An aspartate sits at the centre of this site, on a short loop between two strands whose neighbouring residues are mostly greasy. Any binder that settles here has to satisfy that one negative charge while covering the nonpolar surface around it. The target is the ribosome-associated heat shock protein Hsp15 from Sphingorhabdus, and the binder is an antibody Fv, a VH paired with a VL. Every structure and every verdict below is computed; nothing has been measured at the bench.

The target sequence: MRIDKLLFFLRLAKSRSLALSWAEAGHIRLNGRRIEKGSAAVRIGDIITMPLGDAVLTLKLLSVPVRRGPASEAQLFYQRID

The starting binder, VH then VL: VH: EVQLVESGGGLVQPGGSLRLSCAASEISLDDYLMRWVRQAPGKGLEWVSDIYPGGLTNYADSVKGRFSISRDNSKNTMYLQMSDLRAEDTAVYYCARITSSGGRRDMVWGQGTTVTVSS VL: DIQMTQSPASLSASVGDRVTISCQASQDVDKYLNWYQHKPGRAPKLLIFDATRLQTGVPSRFSGSGSGTHFTLTISSLQPEDIATYYCLQLYITPRTFGGGTKVEIK

Here is the predicted structure of the unmutated complex.
């Protein structure tokens, strides 16, 4: 699944175009590597690191969402990495 | 002017519960990172909890399992539900809203509400 | 957890003096460091974000520098209204951690 679509479905970005802009600006790391394209492929088990608000978050993808559902559903698809 | 107002502080016995509220007067909370920060008497600032767009939450180790941050967007209010309160939770609690837009940081703070945990 | 060590714990300076406060992180926090001013009875105030960027409405006498593990806040010409405690906060790794604070007083 594309990272820009994933972040939109997970409700971590309020639009797909915003998520795309984060990726193109180099704000997102996937498994420790900086990505520069919203089309970067994301798979179950991947580690995503990104700034959100003023702080950095690190997440592990547990399953791939098929829609932008409510927040309670979205949170089931990933795990925070502390 | 945009304001955040904390309420719900007070005196509570150890092991008790309290819910803090952070109400916004002129801002929407649903698209923002919201934060609780506290300061115990004679101590420095301590981060307590964040809630992100999409509902993801983070907590300080000292409050994990006892505190729960939440947001009711229909009421423009963020909450901190505190359970199993301890003397070390005695502090002034501040709420904040954080946004990052156009290379600028817009940040709004409340004036604080006091929680005292004492037997 | 990342420990944030501020120095000095307190200082006393004259109006017009240059004041420098340091903040040392136990691990690399990249640029994800903020500086706050806190006065008794008031909410904390953001001064500097992303280590070096001045917040809107903050006087230009405040500046931040550094990245990685060593950061400084500088007040180029101390004013009476700058009496406060100053805190750094790292936002790179959970839990988010403040430094211990630096209390600034006027002689």
């Amino acid at each position: 699944m594309r990272i820009d679509k994933l972040l939109f479905f997970l409700r971590l970005a309020k639009s797909r175009s915003l998520a795309l802009s984060w990726a193109e600006a180099g704000h997102i790391r996937l498994n420790g590597r900086r990505i520069e394209k919203g089309s970067a492929a994301v798979r179950i088990g991947d580690i995503i690191t990104m700034p959100l608000g003023d702080a950095v978050l690190t997440l592990k993808l547990l399953s791939v969402p098929v829609r932008r559902g409510p927040a309670s559903e979205a949170q089931l698809f990933y795990q925070r990495i502390d | 002017e945009v304001q955040l107002v904390e309420s719900g502080g007070g005196l509570v016995q150890p092991g008790g519960s309290l819910r803090l509220s952070c109400a916004a007067s002129e801002i929407s909370l649903d698209d923002y990172l919201m934060r609780w920060v506290r300061q115990a008497p004679g101590k420095g600032l301590e981060w307590v909890s964040d809630i992100y767009p999409g509902g993801l939450t983070n907590y300080a180790d000292s409050v994990k399992g006892r505190f729960s941050i939440s947001r009711d967007n229909s009421k423009n209010t963020m909450y901190l539900q505190m359970s199993d309160l301890r003397a070390e939770d005695t502090a002034v609690y501040y709420c904040a809203r954080i946004t990052s837009s156009g290379g600028r940081r817009d940040m709004v703070w409340g004036q604080g509400t006091t929680v005292t945990v004492s037997s | 957890d990342i420990q944030m060590t501020q120095s000095p714990a307190s200082l006393s300076a004259s109006v017009g003096d240059r004041v420098t406060i340091s903040c040392q992180a136990s691990q690399d926090v990249d640029k994800y460091l903020n500086w706050y001013q806190h006065k008794p009875g008031r909410a904390p105030k953001l001064l500097i974000f992303d280590a070096t960027r001045l917040q809107t409405g903050v006087p230009s006498r405040f500046s931040g520098s550094g990245s990685g593990t060593h950061f400084t806040l500088t007040i180029s010409s101390l004013q009476p209204e700058d009496i406060a405690t100053y805190y750094c906060l790292q936002l790179y790794i959970t839990p988010r951690t403040f430094g211990g604070g630096t209390k600034v007083e006027i002689k």

Residues are numbered sequentially along each chain. The aspartate is target Asp54, with Gly53 beside it in the loop, Pro51 and Leu52 on one flanking strand, and Ala55, Val56 and Leu57 on the other. In the starting model, VH Arg35 forms a salt bridge with Asp54, and VH Ile98 and VH Arg105 lie against the same residue. VH Leu33 covers Gly53, while CDR-H2 reaches over Leu52, Leu57, Tyr78 and Arg80. The VL approaches from the Val56 side, through Tyr32, Leu91, Tyr92 and Arg96. This design is the first template.

The first candidate carries two mutations, VL Tyr32Ser in CDR-L1 and VL Leu91Met in CDR-L3. In this model, the pair appears to leave the binder much worse at binding the target, so the template stands. In the template, Tyr32 rests on target Val56, while Leu91 covers Asp54 and Ala55 and pairs backbone to backbone with Val56. The candidate's own contacts can't be read with confidence. Serine is small and polar, so lost nonpolar cover is a likely factor, but the two changes can't be separated.

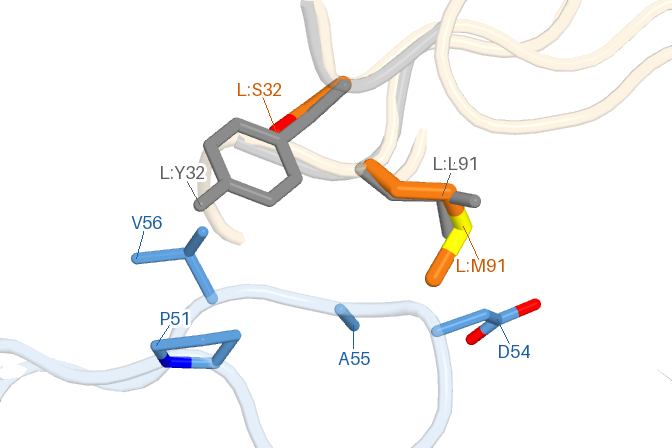
VL Tyr32Ser and Leu91Met laid onto the template's pose, with the old side chains gray, the new ones orange, and target Pro51, Asp54, Ala55 and Val56 blue. Only one of the repeated predictions is pictured each time, with dashes for its possible hydrogen bonds; the text goes by what most predictions agree on, which may be fewer bonds.

Next comes a single mutation in CDR-H3, VH Arg105Asn. Applied to this binder, it is predicted to be neutral for binding the target, and the template is kept. Arg105 lies against target Asp54, whereas the shorter Asn105 makes only marginal contact with it. The likely reading is that this arginine adds little, perhaps because VH Arg35 already answers the aspartate's charge.

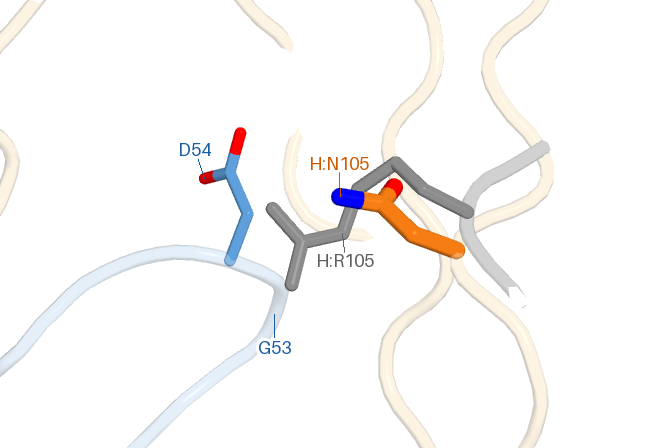
VH Arg105Asn beside target Gly53 and Asp54.

The same position changes again in a double candidate, VH Arg105Asp with VL Asn34Tyr in CDR-L1. The variant shows poorer predicted binding, and the template is unchanged. Arg105 touches target Asp54, and Asn34 only grazes it. No reliable placement emerges for either new side chain. Since asparagine is tolerated at 105, losing the arginine is probably not the problem; a second negative charge near Asp54 may be, though the bulkier Tyr34 could equally contribute.

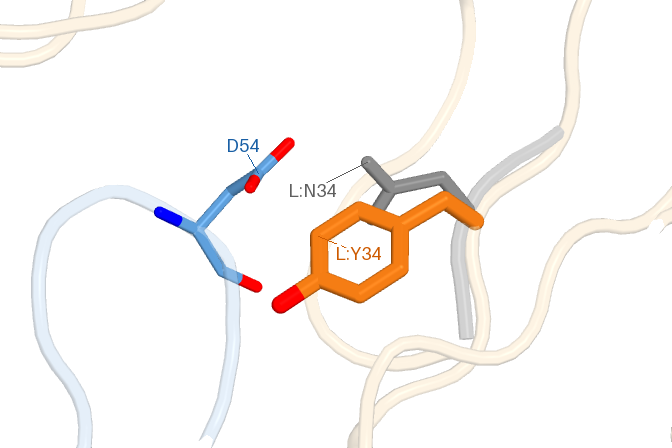
VL Asn34Tyr laid onto the template's pose, beside target Asp54.

Another candidate places a charge elsewhere in CDR-H3, with VH Ile98Asp alone. In this model, the mutation appears to leave the binder much worse at binding the target, and the template holds. Ile98 is a nonpolar side chain resting against target Asp54; the contacts of Asp98 are not resolved. As this is a single change, the large predicted loss belongs to it, and repulsion between two aspartates is a reasonable inference.

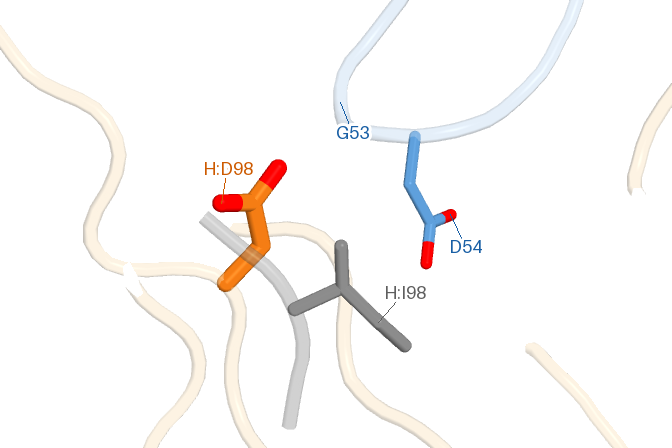
VH Ile98Asp beside target Gly53 and Asp54.

In CDR-H2, the candidate is VH Gly54Asp. Applied to this binder, it is predicted to be detrimental to binding the target, and the template stays. Gly54 works entirely through its backbone, which hydrogen-bonds to the backbone of target Arg11 and to Gln75. The model gives no trustworthy position for Asp54 of the VH. A negative charge near Arg11 might have been expected to help, so the penalty more likely reflects the bulk of a side chain where glycine has none.

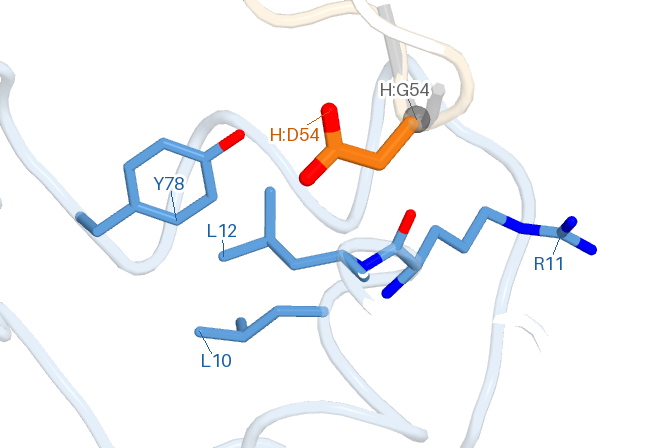
VH Gly54Asp laid onto the template's pose, with target Leu10, Arg11, Leu12 and Tyr78.

Two VL positions change together in the following candidate: Tyr32Val in CDR-L1 and Arg96Tyr in CDR-L3. The variant shows poorer predicted binding, and the template remains. Both original residues serve target Val56: Tyr32 covers it, and the Arg96 side chain hydrogen-bonds to its backbone. Neither replacement is placed with confidence. Valine is nonpolar but much smaller than tyrosine, so reduced cover may matter; how much the change at 96 costs is unknown.

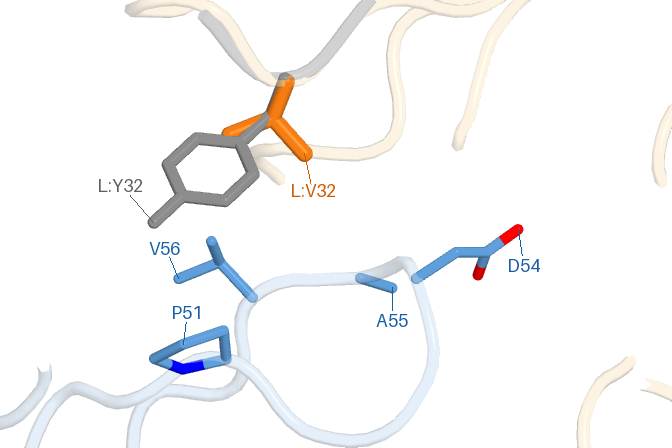
VL Tyr32Val laid onto the template's pose, with target Pro51, Asp54, Ala55 and Val56.

The salt bridge itself is tested by VH Arg35Leu, a single mutation in CDR-H1. In this model, it appears to leave the binder much worse at binding the target, so the template is retained. Arg35 pairs its positive charge with target Asp54. Leucine has no charge to offer, which probably leaves the aspartate buried without a partner, although the model does not settle on a clear arrangement for the new residue.

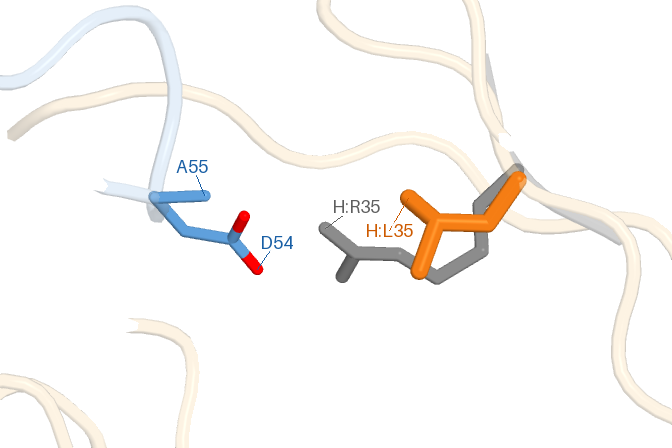
VH Arg35Leu laid onto the template's pose, beside target Asp54 and Ala55.

A further double candidate joins VH Gly55Gln in CDR-H2 to VL Tyr32Leu in CDR-L1. Applied to this binder, the combination is predicted to be detrimental to binding the target, and the template does not change. Gly55 has only slight contact with target Gln75, while Tyr32 covers Val56. The new contacts are uncertain. Leucine keeps the nonpolar character at 32 but not the large ring, which may be part of the loss; Gln55 can't be cleared.

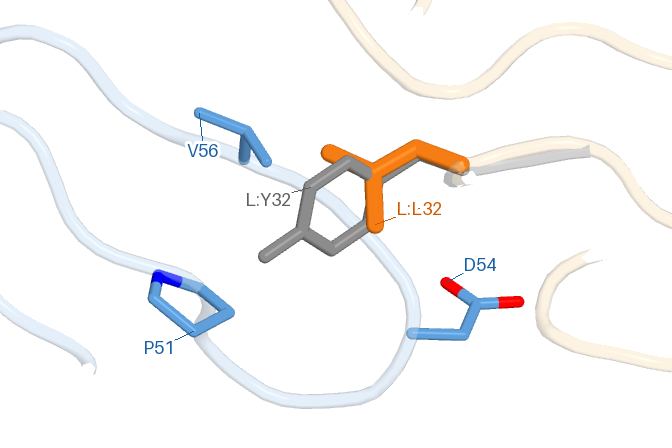
VL Tyr32Leu laid onto the template's pose, with target Pro51, Asp54 and Val56.

VH Tyr52Thr in CDR-H2 is then paired with VL Arg96Pro in CDR-L3. The variant shows much poorer predicted binding, and the template survives. Tyr52 spreads over target Leu52 and Leu57, and the Arg96 side chain hydrogen-bonds to the backbone of Val56. The candidate's interface is not confidently modelled. Threonine covers less surface and proline's side chain cannot hydrogen-bond, so both changes plausibly cost something, in unknown proportion.

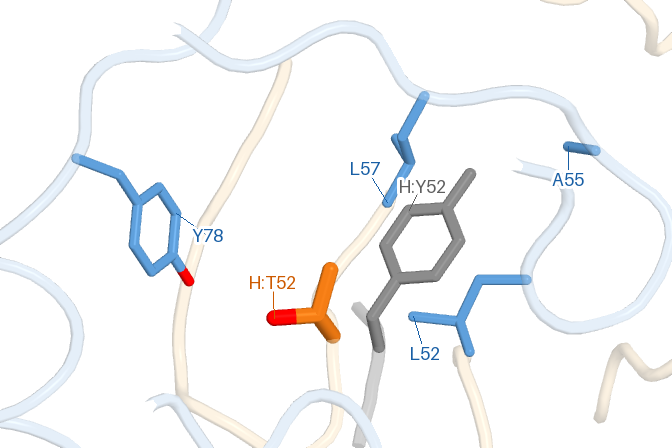
VH Tyr52Thr laid onto the template's pose, with target Leu52, Ala55, Leu57 and Tyr78.

The next candidate combines two VH mutations, Leu29Phe in CDR-H1 and Ser101Met in CDR-H3. In this model, the pair appears to leave the binder better at binding the target, and it becomes the new template. None of the four side chains, old or new, keeps a steady contact with the target, so the contacts do not explain the gain. An indirect effect on the loops is possible, but nothing here shows it or says which mutation matters.

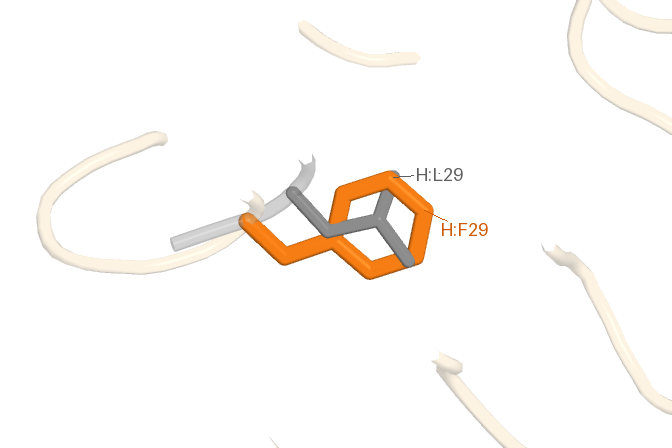
VH Leu29Phe, with no target residue close enough to be drawn.

On this new template, VH Tyr52Asp and VH Thr57Ala are made together in CDR-H2. Applied to this binder, they are predicted to be neutral for binding the target, so the template is not replaced. Tyr52 covers target Leu52 and Leu57; Asp52 instead touches Leu12 and Tyr78, hydrogen-bonds to Tyr78 and forms a salt bridge with Arg80. Thr57 loses its backbone hydrogen bond to Arg80 on becoming alanine. Elsewhere, VH Asp31 gains a salt bridge with Arg11, while VH Leu33 gives up Gly53 and VL Tyr32 gives up Pro51. New polar contacts seem roughly to offset the lost ones.

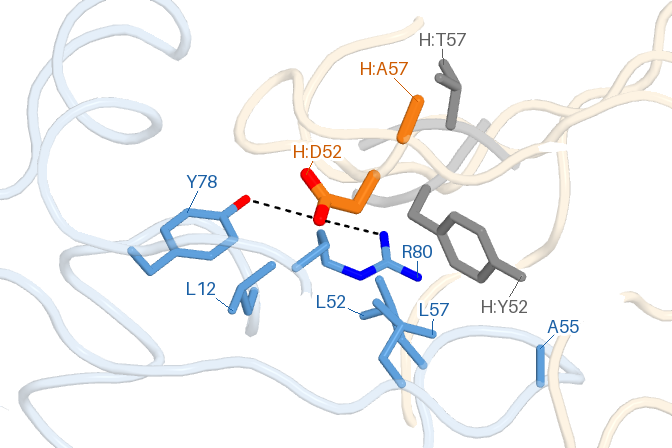
VH Tyr52Asp and Thr57Ala, with target Leu12, Leu52, Ala55, Leu57, Tyr78 and Arg80.

VH Arg35Tyr in CDR-H1 now appears alongside VL Tyr32His in CDR-L1. The variant shows much poorer predicted binding, and the template is kept. Arg35 holds the salt bridge with target Asp54, and Tyr32 covers Pro51 and Val56. The replacements have no dependable placement. Tyrosine at 35 is uncharged, as leucine was, so the loss of the charge pair is again the likeliest contributor; histidine, smaller and more polar than tyrosine, may add to it.

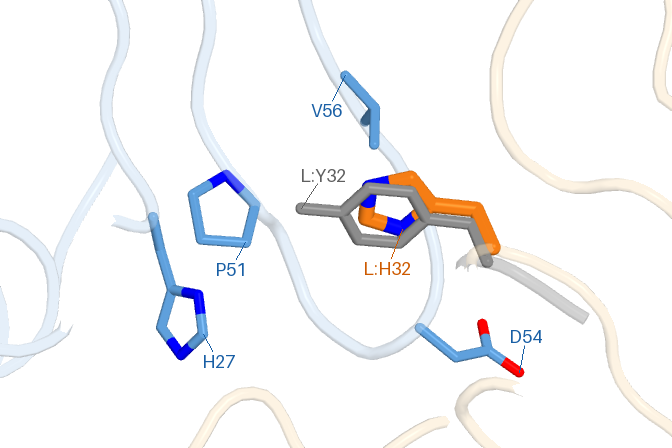
VL Tyr32His, with target His27, Pro51, Asp54 and Val56.

A much subtler candidate follows, VH Leu33Ile in CDR-H1. In this model, the mutation appears to leave the binder much worse at binding the target, and the template stands. Leu33 sits against target Gly53, and the contacts of Ile33 can't be established. The two side chains match in size and polarity and differ only in branching, so a close demand on shape is a fair, if tentative, inference.

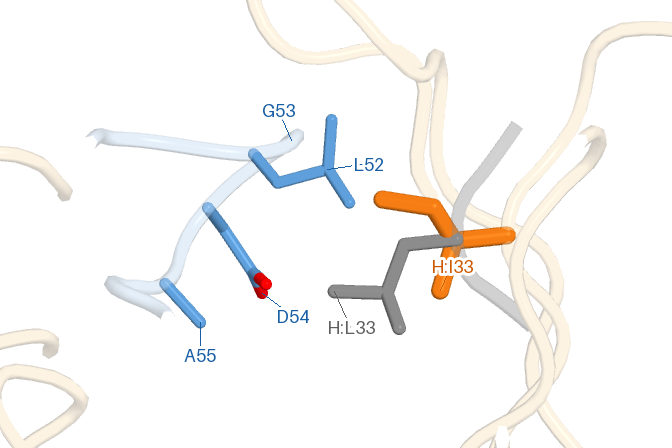
VH Leu33Ile, with target Leu52, Gly53, Asp54 and Ala55.

In CDR-L1, the candidate is VL Asp30Arg, which reverses a charge. Applied to this binder, it is predicted to be beneficial for binding the target, and it becomes the new template. Asp30 has only a faint contact with target Arg34, whereas Arg30 lies near Arg29. Like charges normally repel, so the listed contacts do not account for the improvement.

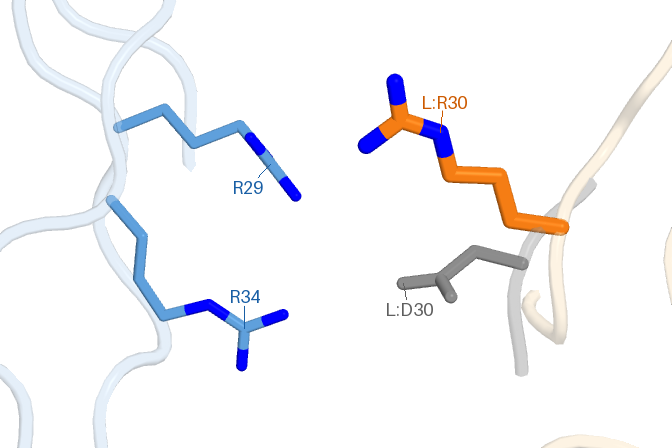
VL Asp30Arg, with target Arg29 and Arg34.

VH Ser100Thr in CDR-H3 is then combined with VL Tyr32Leu in CDR-L1. The variant shows much poorer predicted binding, and the template is unchanged. Ser100 makes slight contact with target Gly53, and Tyr32 covers Pro51 and Val56; the new contacts are unresolved. Losing the tyrosine ring is a plausible cause, as before, but the extra bulk of Thr100 beside the loop can't be excluded.

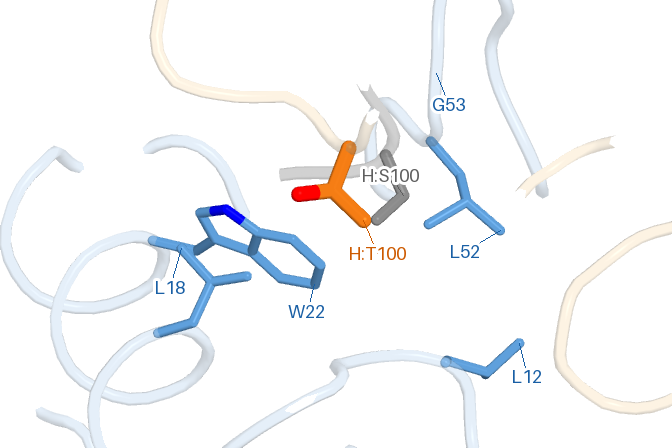
VH Ser100Thr, with target Leu12, Leu18, Trp22, Leu52 and Gly53.

The best design is therefore the template carrying VH Leu29Phe, VH Ser101Met and VL Asp30Arg, predicted to bind far better than the starting binder. Its modelled interface, held with moderate confidence, keeps the Arg35 salt bridge to target Asp54, which now also receives a hydrogen bond from VL Asn34. VH Tyr52 covers Leu52, Ala55 and Leu57, and VL Tyr32 covers Pro51 and Val56.

The final binder, VH then VL: VH: EVQLVESGGGLVQPGGSLRLSCAASEISFDDYLMRWVRQAPGKGLEWVSDIYPGGLTNYADSVKGRFSISRDNSKNTMYLQMSDLRAEDTAVYYCARITSMGGRRDMVWGQGTTVTVSS VL: DIQMTQSPASLSASVGDRVTISCQASQDVRKYLNWYQHKPGRAPKLLIFDATRLQTGVPSRFSGSGSGTHFTLTISSLQPEDIATYYCLQLYITPRTFGGGTKVEIK

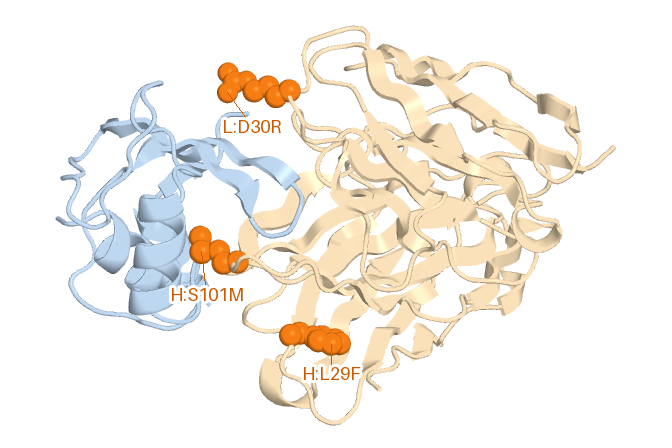
The whole final complex, target pale blue and binder pale orange, with the side chains that differ from the start as orange spheres.

What this target wants, as far as the predictions go, is a positive charge for Asp54 within a close nonpolar frame. They favor arginine at VH 35: leucine alone is costly there, and tyrosine fails in company. They favor a nonpolar side chain at VH 98, where aspartate fares badly, and specifically leucine at VH 33, where even isoleucine does not serve. VH 54 is best left as glycine, judging by the one replacement tried.

On the VL side, tyrosine at 32 looks valuable for covering Pro51 and Val56. Serine, valine, leucine and histidine all accompany losses, though always with a second mutation present. Arginine at VL 96 is supported in the same qualified way, since tyrosine and proline were tried only in pairs.

Other positions are more forgiving. VH 105 accepts asparagine, but aspartate there is suspect. VH 52 can apparently exchange its tyrosine for an aspartate that finds Arg80, while threonine came with a large loss in a pair. The clearest thing to avoid is new negative charge close to Asp54. Finally, the predicted gains come from VH 29 and 101 together and from VL 30, none with a contact that explains it, so positions around the core deserve testing even when the model offers no reason.